The surface covered by this antibody Fv was a mostly helical patch of LsrG, a bacterial autoinducer 2-degrading protein, together with neighbouring loops and a short stretch of strand. Every structure and binding effect described here was predicted by evaluating modelled interfaces, and none was measured.

Target sequence: MFGILFRIEAQPGKYQELVDFMKWDGKVCRDQEPGTLRFEFYRDPKDENALYVYEAYRDTQAFEAHKNNAPFQRWISGLQAELGTNLKILFRGEAAWSPED

Starting design: VH: DVQLQESGPSLVKPSQTLSLTCSVTGDSITSDSWSWIRKFPGNRLEYMGYVSYSGSTYYNPSLKSRISITRDTSKNQYYLDLNSVTTEDTATYYCANMALDYWGQGTLVTVSA VL: DIVLTQSPATLSVTPGNSVSLSCRASQSIEFFLHWYQQKSHESPRLLIKAADIRVSGIPSRFSGSGSGTDFTLSINSVETEDFGMYFCQQAFSLPFTFGGGTKLEIK

Binder residues carry H: for the heavy chain or L: for the light chain, and target residues have no prefix. Numbering is sequential along each chain and follows no antibody scheme.

At the outset, the light chain lay along the helical surface around Phe72, Ile76 and Ala81 and reached Leu87 and Ile89. The heavy chain met Gly78, Glu82, Lys14 and Glu17. This design served as the first lead.

## Variant 1

Mutating L:Phe92 to Leu and L:Phe96 to Asn seemed to hurt predicted binding badly. In CDR-L3, L:Phe92 had rested against Leu87 and hydrogen-bonded to Gln80 through its backbone, while L:Phe96 had covered Gly78 and Ala81. The variant could not be placed reliably on the target, so its contacts offered no explanation.

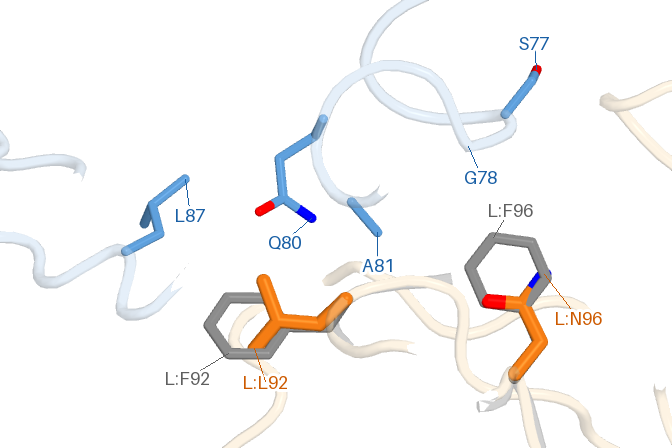
L:Phe92 to Leu and L:Phe96 to Asn are shown near Gly78, Gln80, Ala81 and Leu87, with old side chains gray, new ones orange and target residues blue. Here and below, any dashes link polar atoms that lie close in one sampled model; the description keeps to bonds found in a majority of the models.

## Variant 2

L:Phe92 to Asn alone greatly weakened predicted binding. The backbone bond to Gln80 survived, but the packing against Leu87 disappeared, as did the L:Glu30 salt bridge to Arg92 and the L:Phe96 contact with Gly78. A small polar amide was probably a poor substitute for a ring beside leucine.

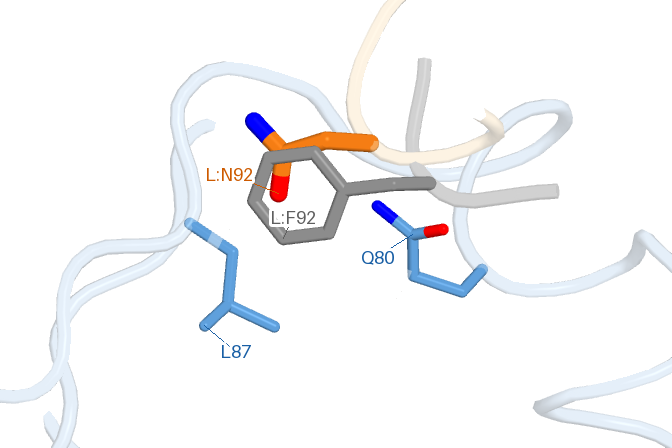
L:Phe92 to Asn is shown with Gln80 and Leu87.

## Variant 3

Carrying H:Tyr50 to Phe and L:Phe96 to Leu, the binder was predicted to bind less well than the current lead. H:Phe50, in CDR-H2, still leaned on Glu82, whereas L:Leu96 left Gly78 and only grazed Ala81. The lost coverage was a plausible cause, though the two mutations were not separated.

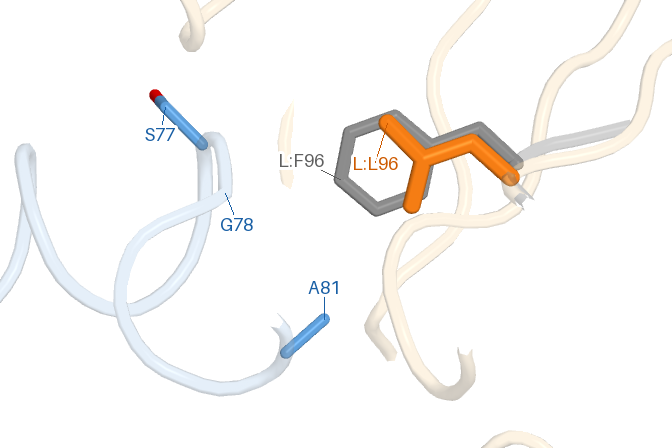
L:Phe96 to Leu is shown with Ser77, Gly78 and Ala81.

## Variant 4

With L:Phe92 to Asp swapped in, the design ended up a far weaker binder in the model. No dependable bound arrangement emerged. Putting a short, charged side chain where a ring had covered Leu87 may have been costly, but no contacts were available to confirm this.

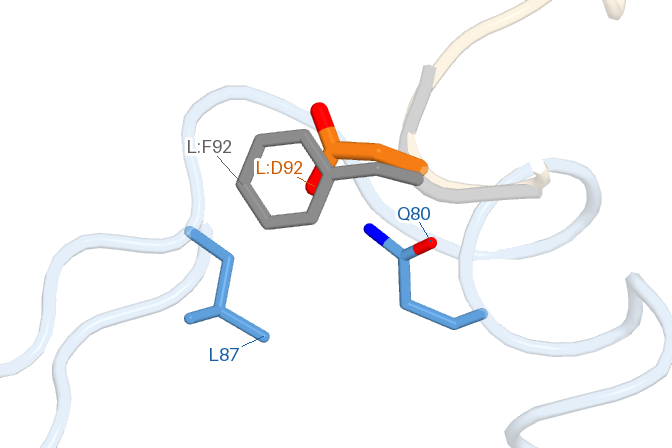
L:Phe92 to Asp is shown beside Gln80 and Leu87.

## Variant 5

In this model, H:Ala99 to Gly with L:Ile53 to Met appeared to leave the binder better at binding LsrG. H:Gly99, in CDR-H3, brushed Ser77 as alanine had, and L:Met53, in CDR-L2, kept the packing against Lys67. Contacts from H:Met98 to Glu82 and from L:Phe96 to Gly78 were lost, so the contacts did not account for the gain. Both mutations were carried forward as the current lead.

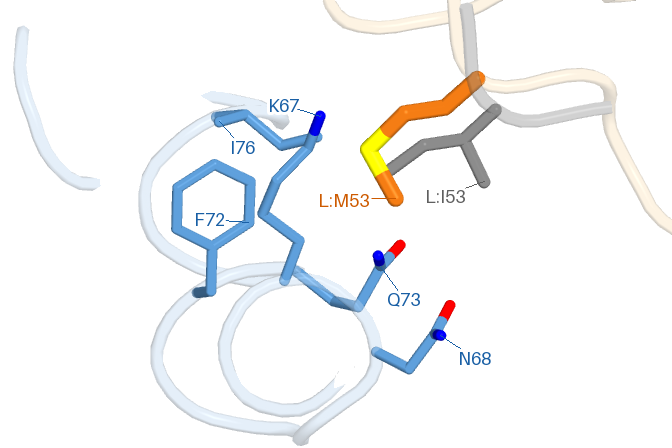
L:Ile53 to Met is shown among Lys67, Asn68, Phe72, Gln73 and Ile76.

## Variant 6

The pairing of L:Phe92 to Leu with L:Phe96 to His seemed to hurt computed binding. L:Leu92 kept the backbone bond to Gln80 but no longer packed against Leu87, and L:His96 hardly reached Ala81. Both smaller side chains gave up nonpolar contact, and either could have been responsible.

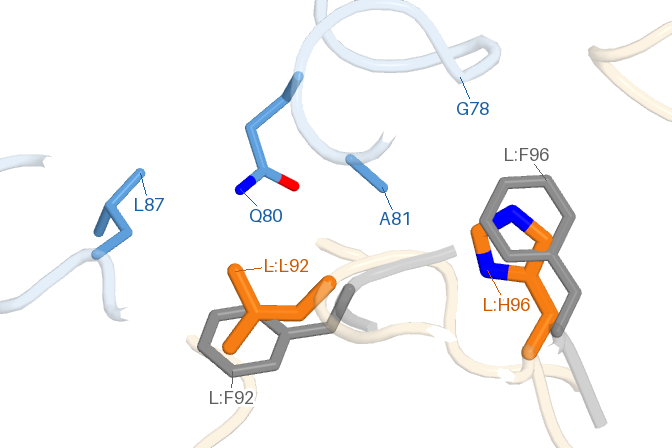
L:Phe92 to Leu and L:Phe96 to His are shown with Gly78, Gln80, Ala81 and Leu87.

## Variant 7

L:Met53 to Asp weakened predicted binding. Methionine had lain against Lys67, while aspartate only skimmed Lys67 and Gln73 and formed no salt bridge. Although L:Phe96 regained Gly78, the result suggested that nonpolar contact with the lysine was worth more here than an opposite charge.

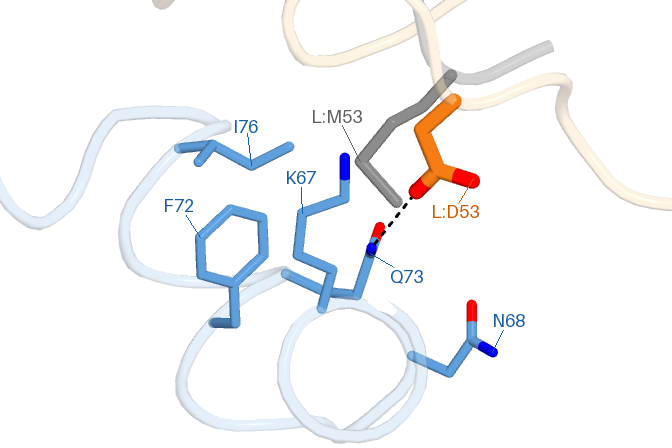
L:Met53 to Asp is shown with Lys67, Asn68, Phe72, Gln73 and Ile76.

## Variant 8

Carrying H:Ser52 to Glu and L:Asp52 to Thr, the binder fell behind the current lead in predicted binding. Where serine had made little contact, H:Glu52 in CDR-H2 formed a salt bridge with Lys14 and pressed against Glu82, bringing its charge close to both Glu82 and Glu17. L:Thr52 gave up the CDR-L2 salt bridge to Lys67, and H:Ser56 lost its hydrogen bond to Lys14. Repulsion and lost bonds may both have contributed.

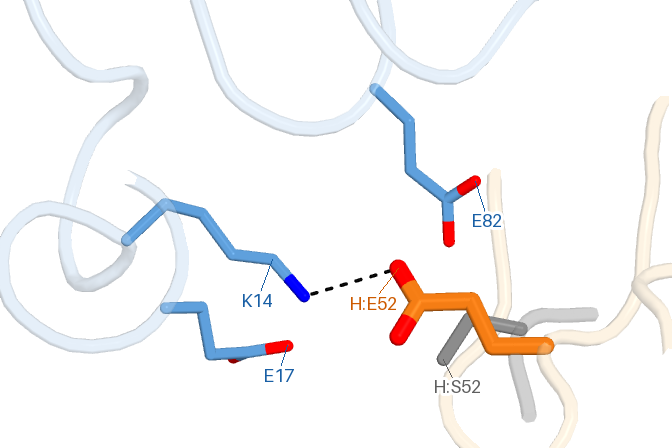
H:Ser52 to Glu is shown with Lys14, Glu17 and Glu82.

## Variant 9

With H:Ser33 to His swapped in, the design ended up a stronger predicted binder. This CDR-H1 position kept its hydrogen bond to Glu82, and the imidazole ring added packing against the same residue. L:Phe96 also recovered Gly78. These gains apparently outweighed the loss of hydrogen bonds from H:Tyr53 to Glu17 and from H:Ser56 to Lys14. The variant became the current lead.

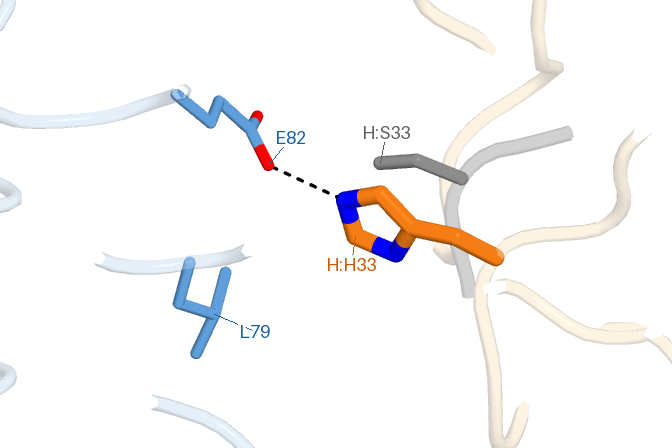
H:Ser33 to His is shown beside Leu79 and Glu82.

## Variant 10

In this model, H:Gly99 to Thr appeared to leave the binder worse at binding. Threonine packed against Ser77, which glycine had only brushed, so the added contact did not explain the decline. A branched side chain may have crowded the helix or strained CDR-H3.

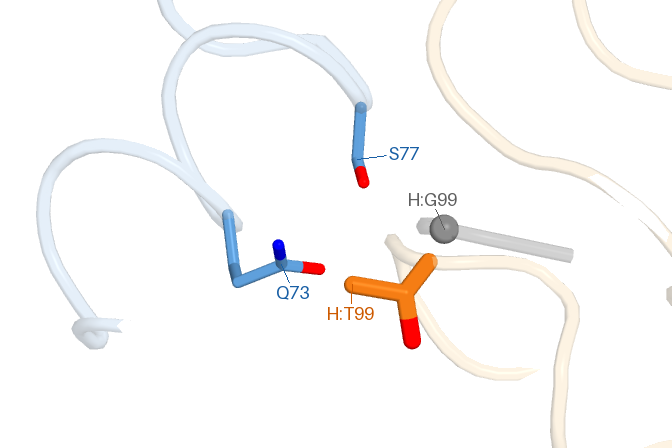
H:Gly99 to Thr is shown with Gln73 and Ser77.

## Variant 11

Changing H:Asp32 to Glu and L:Leu94 to Val seemed to hurt modelled binding. Either acid in CDR-H1 made only marginal contact with Arg74. In CDR-L3, the shorter valine lost most of leucine's contact with Ala81. That was the more visible cost, despite new packing of H:Met98 against Ser77, but neither mutation was tried alone.

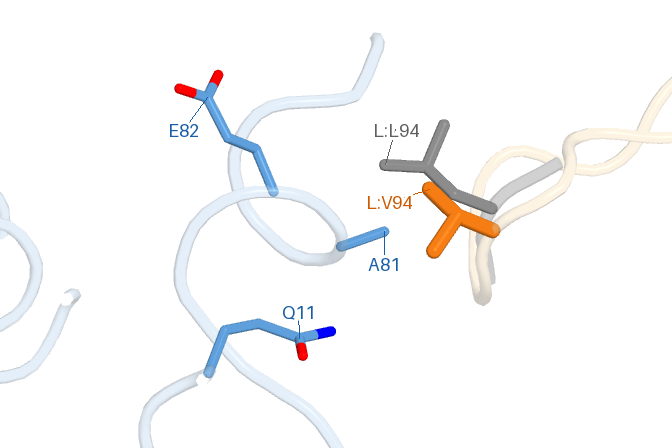
L:Leu94 to Val is shown with Gln11, Ala81 and Glu82.

## Variant 12

Together, H:Ser52 to Arg, H:Met98 to Phe and L:Phe92 to Tyr strengthened predicted binding. H:Arg52 formed a salt bridge with Glu82, despite lying near the positive Lys14, where serine had held no stable contact. H:Phe98 covered Gly78 as methionine had. L:Tyr92 preserved the Gln80 bond and Leu87 packing, and added a hydrogen bond to the Leu87 backbone, presumably through its hydroxyl.

Elsewhere, H:Tyr50 gained a hydrogen bond to Glu82, L:Glu30 gained one to the Ile89 backbone, and L:Met53 reached Phe72. No single mutation could be credited, and all three passed into the current lead.

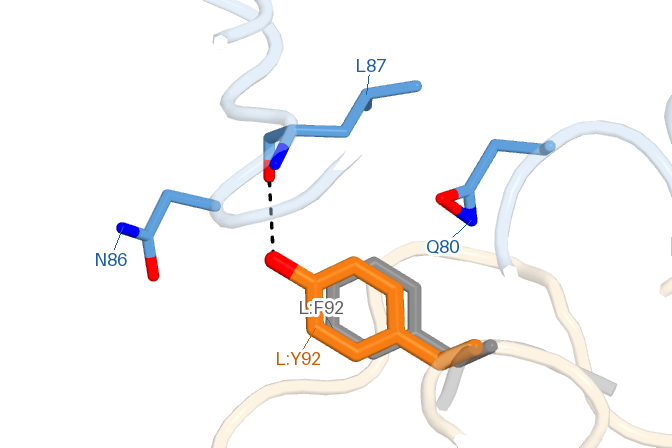
L:Phe92 to Tyr is shown with Gln80, Asn86 and Leu87.

## Variant 13

Carrying L:Phe32 to Val, L:Lys49 to Tyr and L:Phe96 to His, the binder was impaired in predicted binding relative to the current lead. In CDR-L1, L:Phe32 had spanned Trp75, Ile76, Gln80 and Leu87, but valine retained only Ile76. L:His96 barely met Gly78 and Ala81, and H:His33 lost its bond to Glu82.

The framework residue L:Tyr49 traded Ile76 packing for Phe72 and Gln73, kept the hydrogen bond to Gln73, and added bonds to Asn68 and the Lys67 backbone. H:Asp32 also gained a salt bridge to Arg74. The new contacts apparently could not make up for losing two phenyl rings.

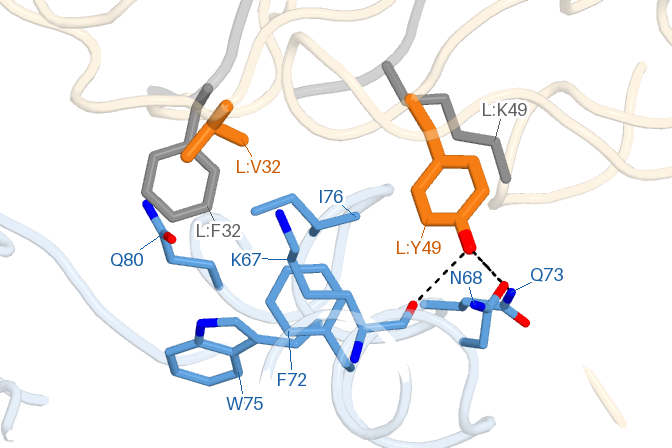
L:Lys49 to Tyr and L:Phe32 to Val are shown with Lys67, Asn68, Phe72, Gln73, Trp75, Ile76 and Gln80.

## Variant 14

With L:Ser93 to Leu swapped in, predicted binding ended up much like that of the current lead. Serine had only grazed Ala81, and leucine only grazed Ala81 and Thr85, so this CDR-L3 side chain probably contributed little either way. The mutation was not kept.

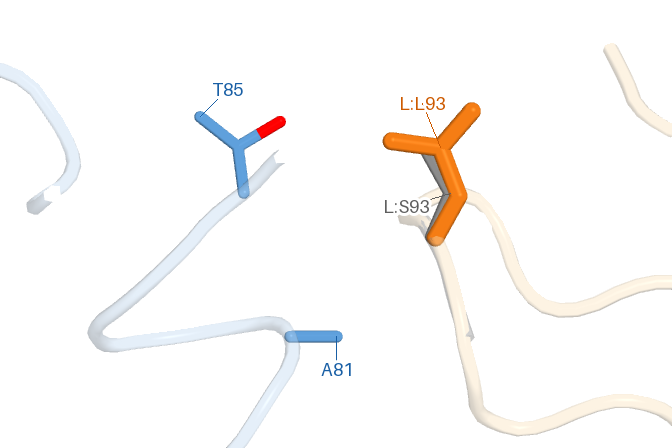
L:Ser93 to Leu is shown near Ala81 and Thr85.

## Variant 15

In this model, H:Ser31 to Lys with H:Arg52 to Leu appeared to leave binding about the same. H:Lys31, in CDR-H1, turned a faint contact with Arg74 into a hydrogen bond made through its own backbone. H:Leu52 replaced the Glu82 salt bridge with packing and removed the like charge near Lys14. H:Phe98 gained Ser77 and Leu79, while H:His33 lost its Glu82 bond. Gains and losses may have cancelled, and the current lead stayed.

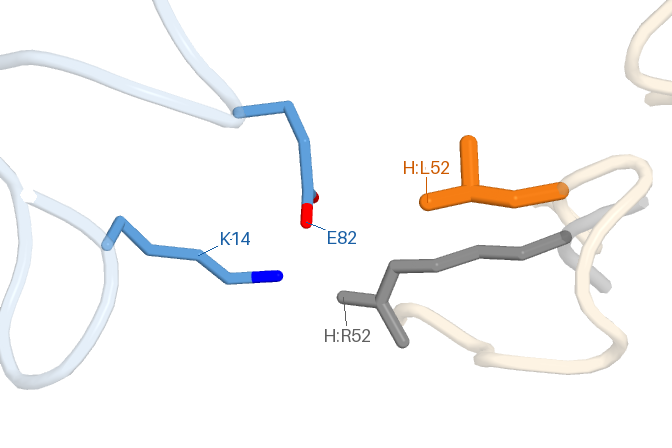
H:Arg52 to Leu is shown with Lys14 and Glu82.

## Variant 16

The L:Tyr92 to Asn mutation seemed to hurt predicted binding severely. Asparagine lost the Leu87 packing and the hydrogen bonds to both Gln80 and Leu87, leaving only faint contact with Gln80 and Ala81. L:Glu30 picked up Leu87 but lost its bond to Ile89. As in variant 2, the ring appeared hard to replace.

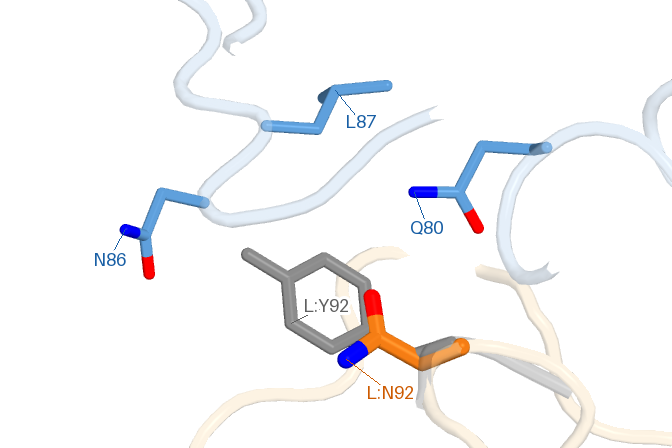
L:Tyr92 to Asn is shown with Gln80, Asn86 and Leu87.

## Variant 17

H:Arg52 to Lys with L:Phe32 to Asn weakened predicted binding. Lysine, still near Lys14, bridged to Glu17 as well as Glu82. L:Asn32 stayed against Ile76 and hydrogen-bonded to its backbone and to Gln80, but abandoned Trp75 and Leu87. L:Glu30 also lost its Ile89 bond, L:Met53 left Phe72 and L:Phe96 left Ala81. Polar bonds seemed a poor trade for broad aromatic contact, although the lysine's share was unknown.

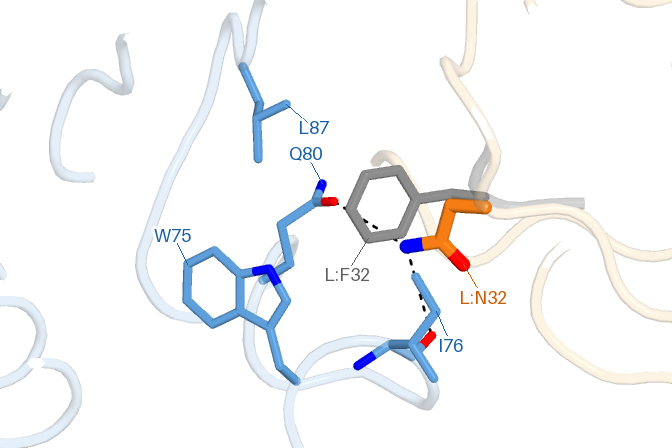
L:Phe32 to Asn is shown with Trp75, Ile76, Gln80 and Leu87.

## The final design and what the predictions favored

Variant 12 was the best design overall, with a confidently modelled interface and far stronger predicted binding than the start. It carried H:Ser33 to His, H:Ser52 to Arg, H:Met98 to Phe, H:Ala99 to Gly, L:Ile53 to Met and L:Phe92 to Tyr.

Final design: VH: DVQLQESGPSLVKPSQTLSLTCSVTGDSITSDHWSWIRKFPGNRLEYMGYVRYSGSTYYNPSLKSRISITRDTSKNQYYLDLNSVTTEDTATYYCANFGLDYWGQGTLVTVSA VL: DIVLTQSPATLSVTPGNSVSLSCRASQSIEFFLHWYQQKSHESPRLLIKAADMRVSGIPSRFSGSGSGTDFTLSINSVETEDFGMYFCQQAYSLPFTFGGGTKLEIK

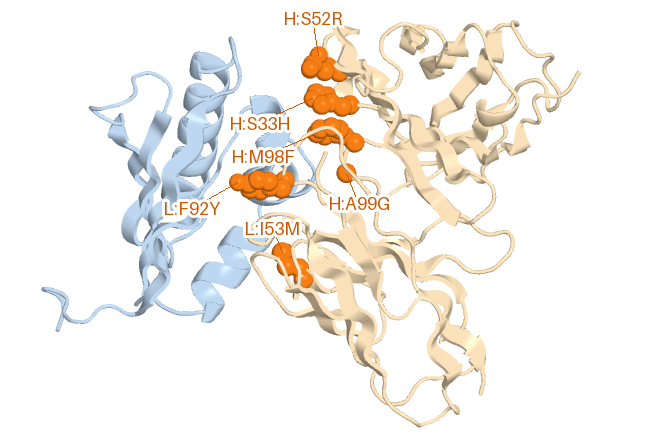
The whole final complex is shown with the target pale blue, the binder pale orange and side chains that differ from the start as orange spheres.

The predictions most clearly favored an aromatic ring at L:92, lying against Leu87 with its backbone bonded to Gln80. They also favored phenylalanine at L:32 across Trp75, Ile76 and Leu87, phenylalanine at L:96 over Gly78 and Ala81, and leucine at L:94 against Ala81, though those three positions were only changed alongside others. L:53 suited a nonpolar side chain against Lys67 and Phe72.

On the heavy chain, the favored arrangement surrounded Glu82 with hydrogen-bond donors that could also pack, namely H:His33 and H:Tyr50. Arginine at H:52 added a salt bridge but did not appear essential, and glycine was preferred to threonine at H:99. The predictions argued against acids at L:53, L:92 and probably H:52, and above all against exchanging the light chain's contacting rings for smaller or polar side chains, even where new hydrogen bonds formed.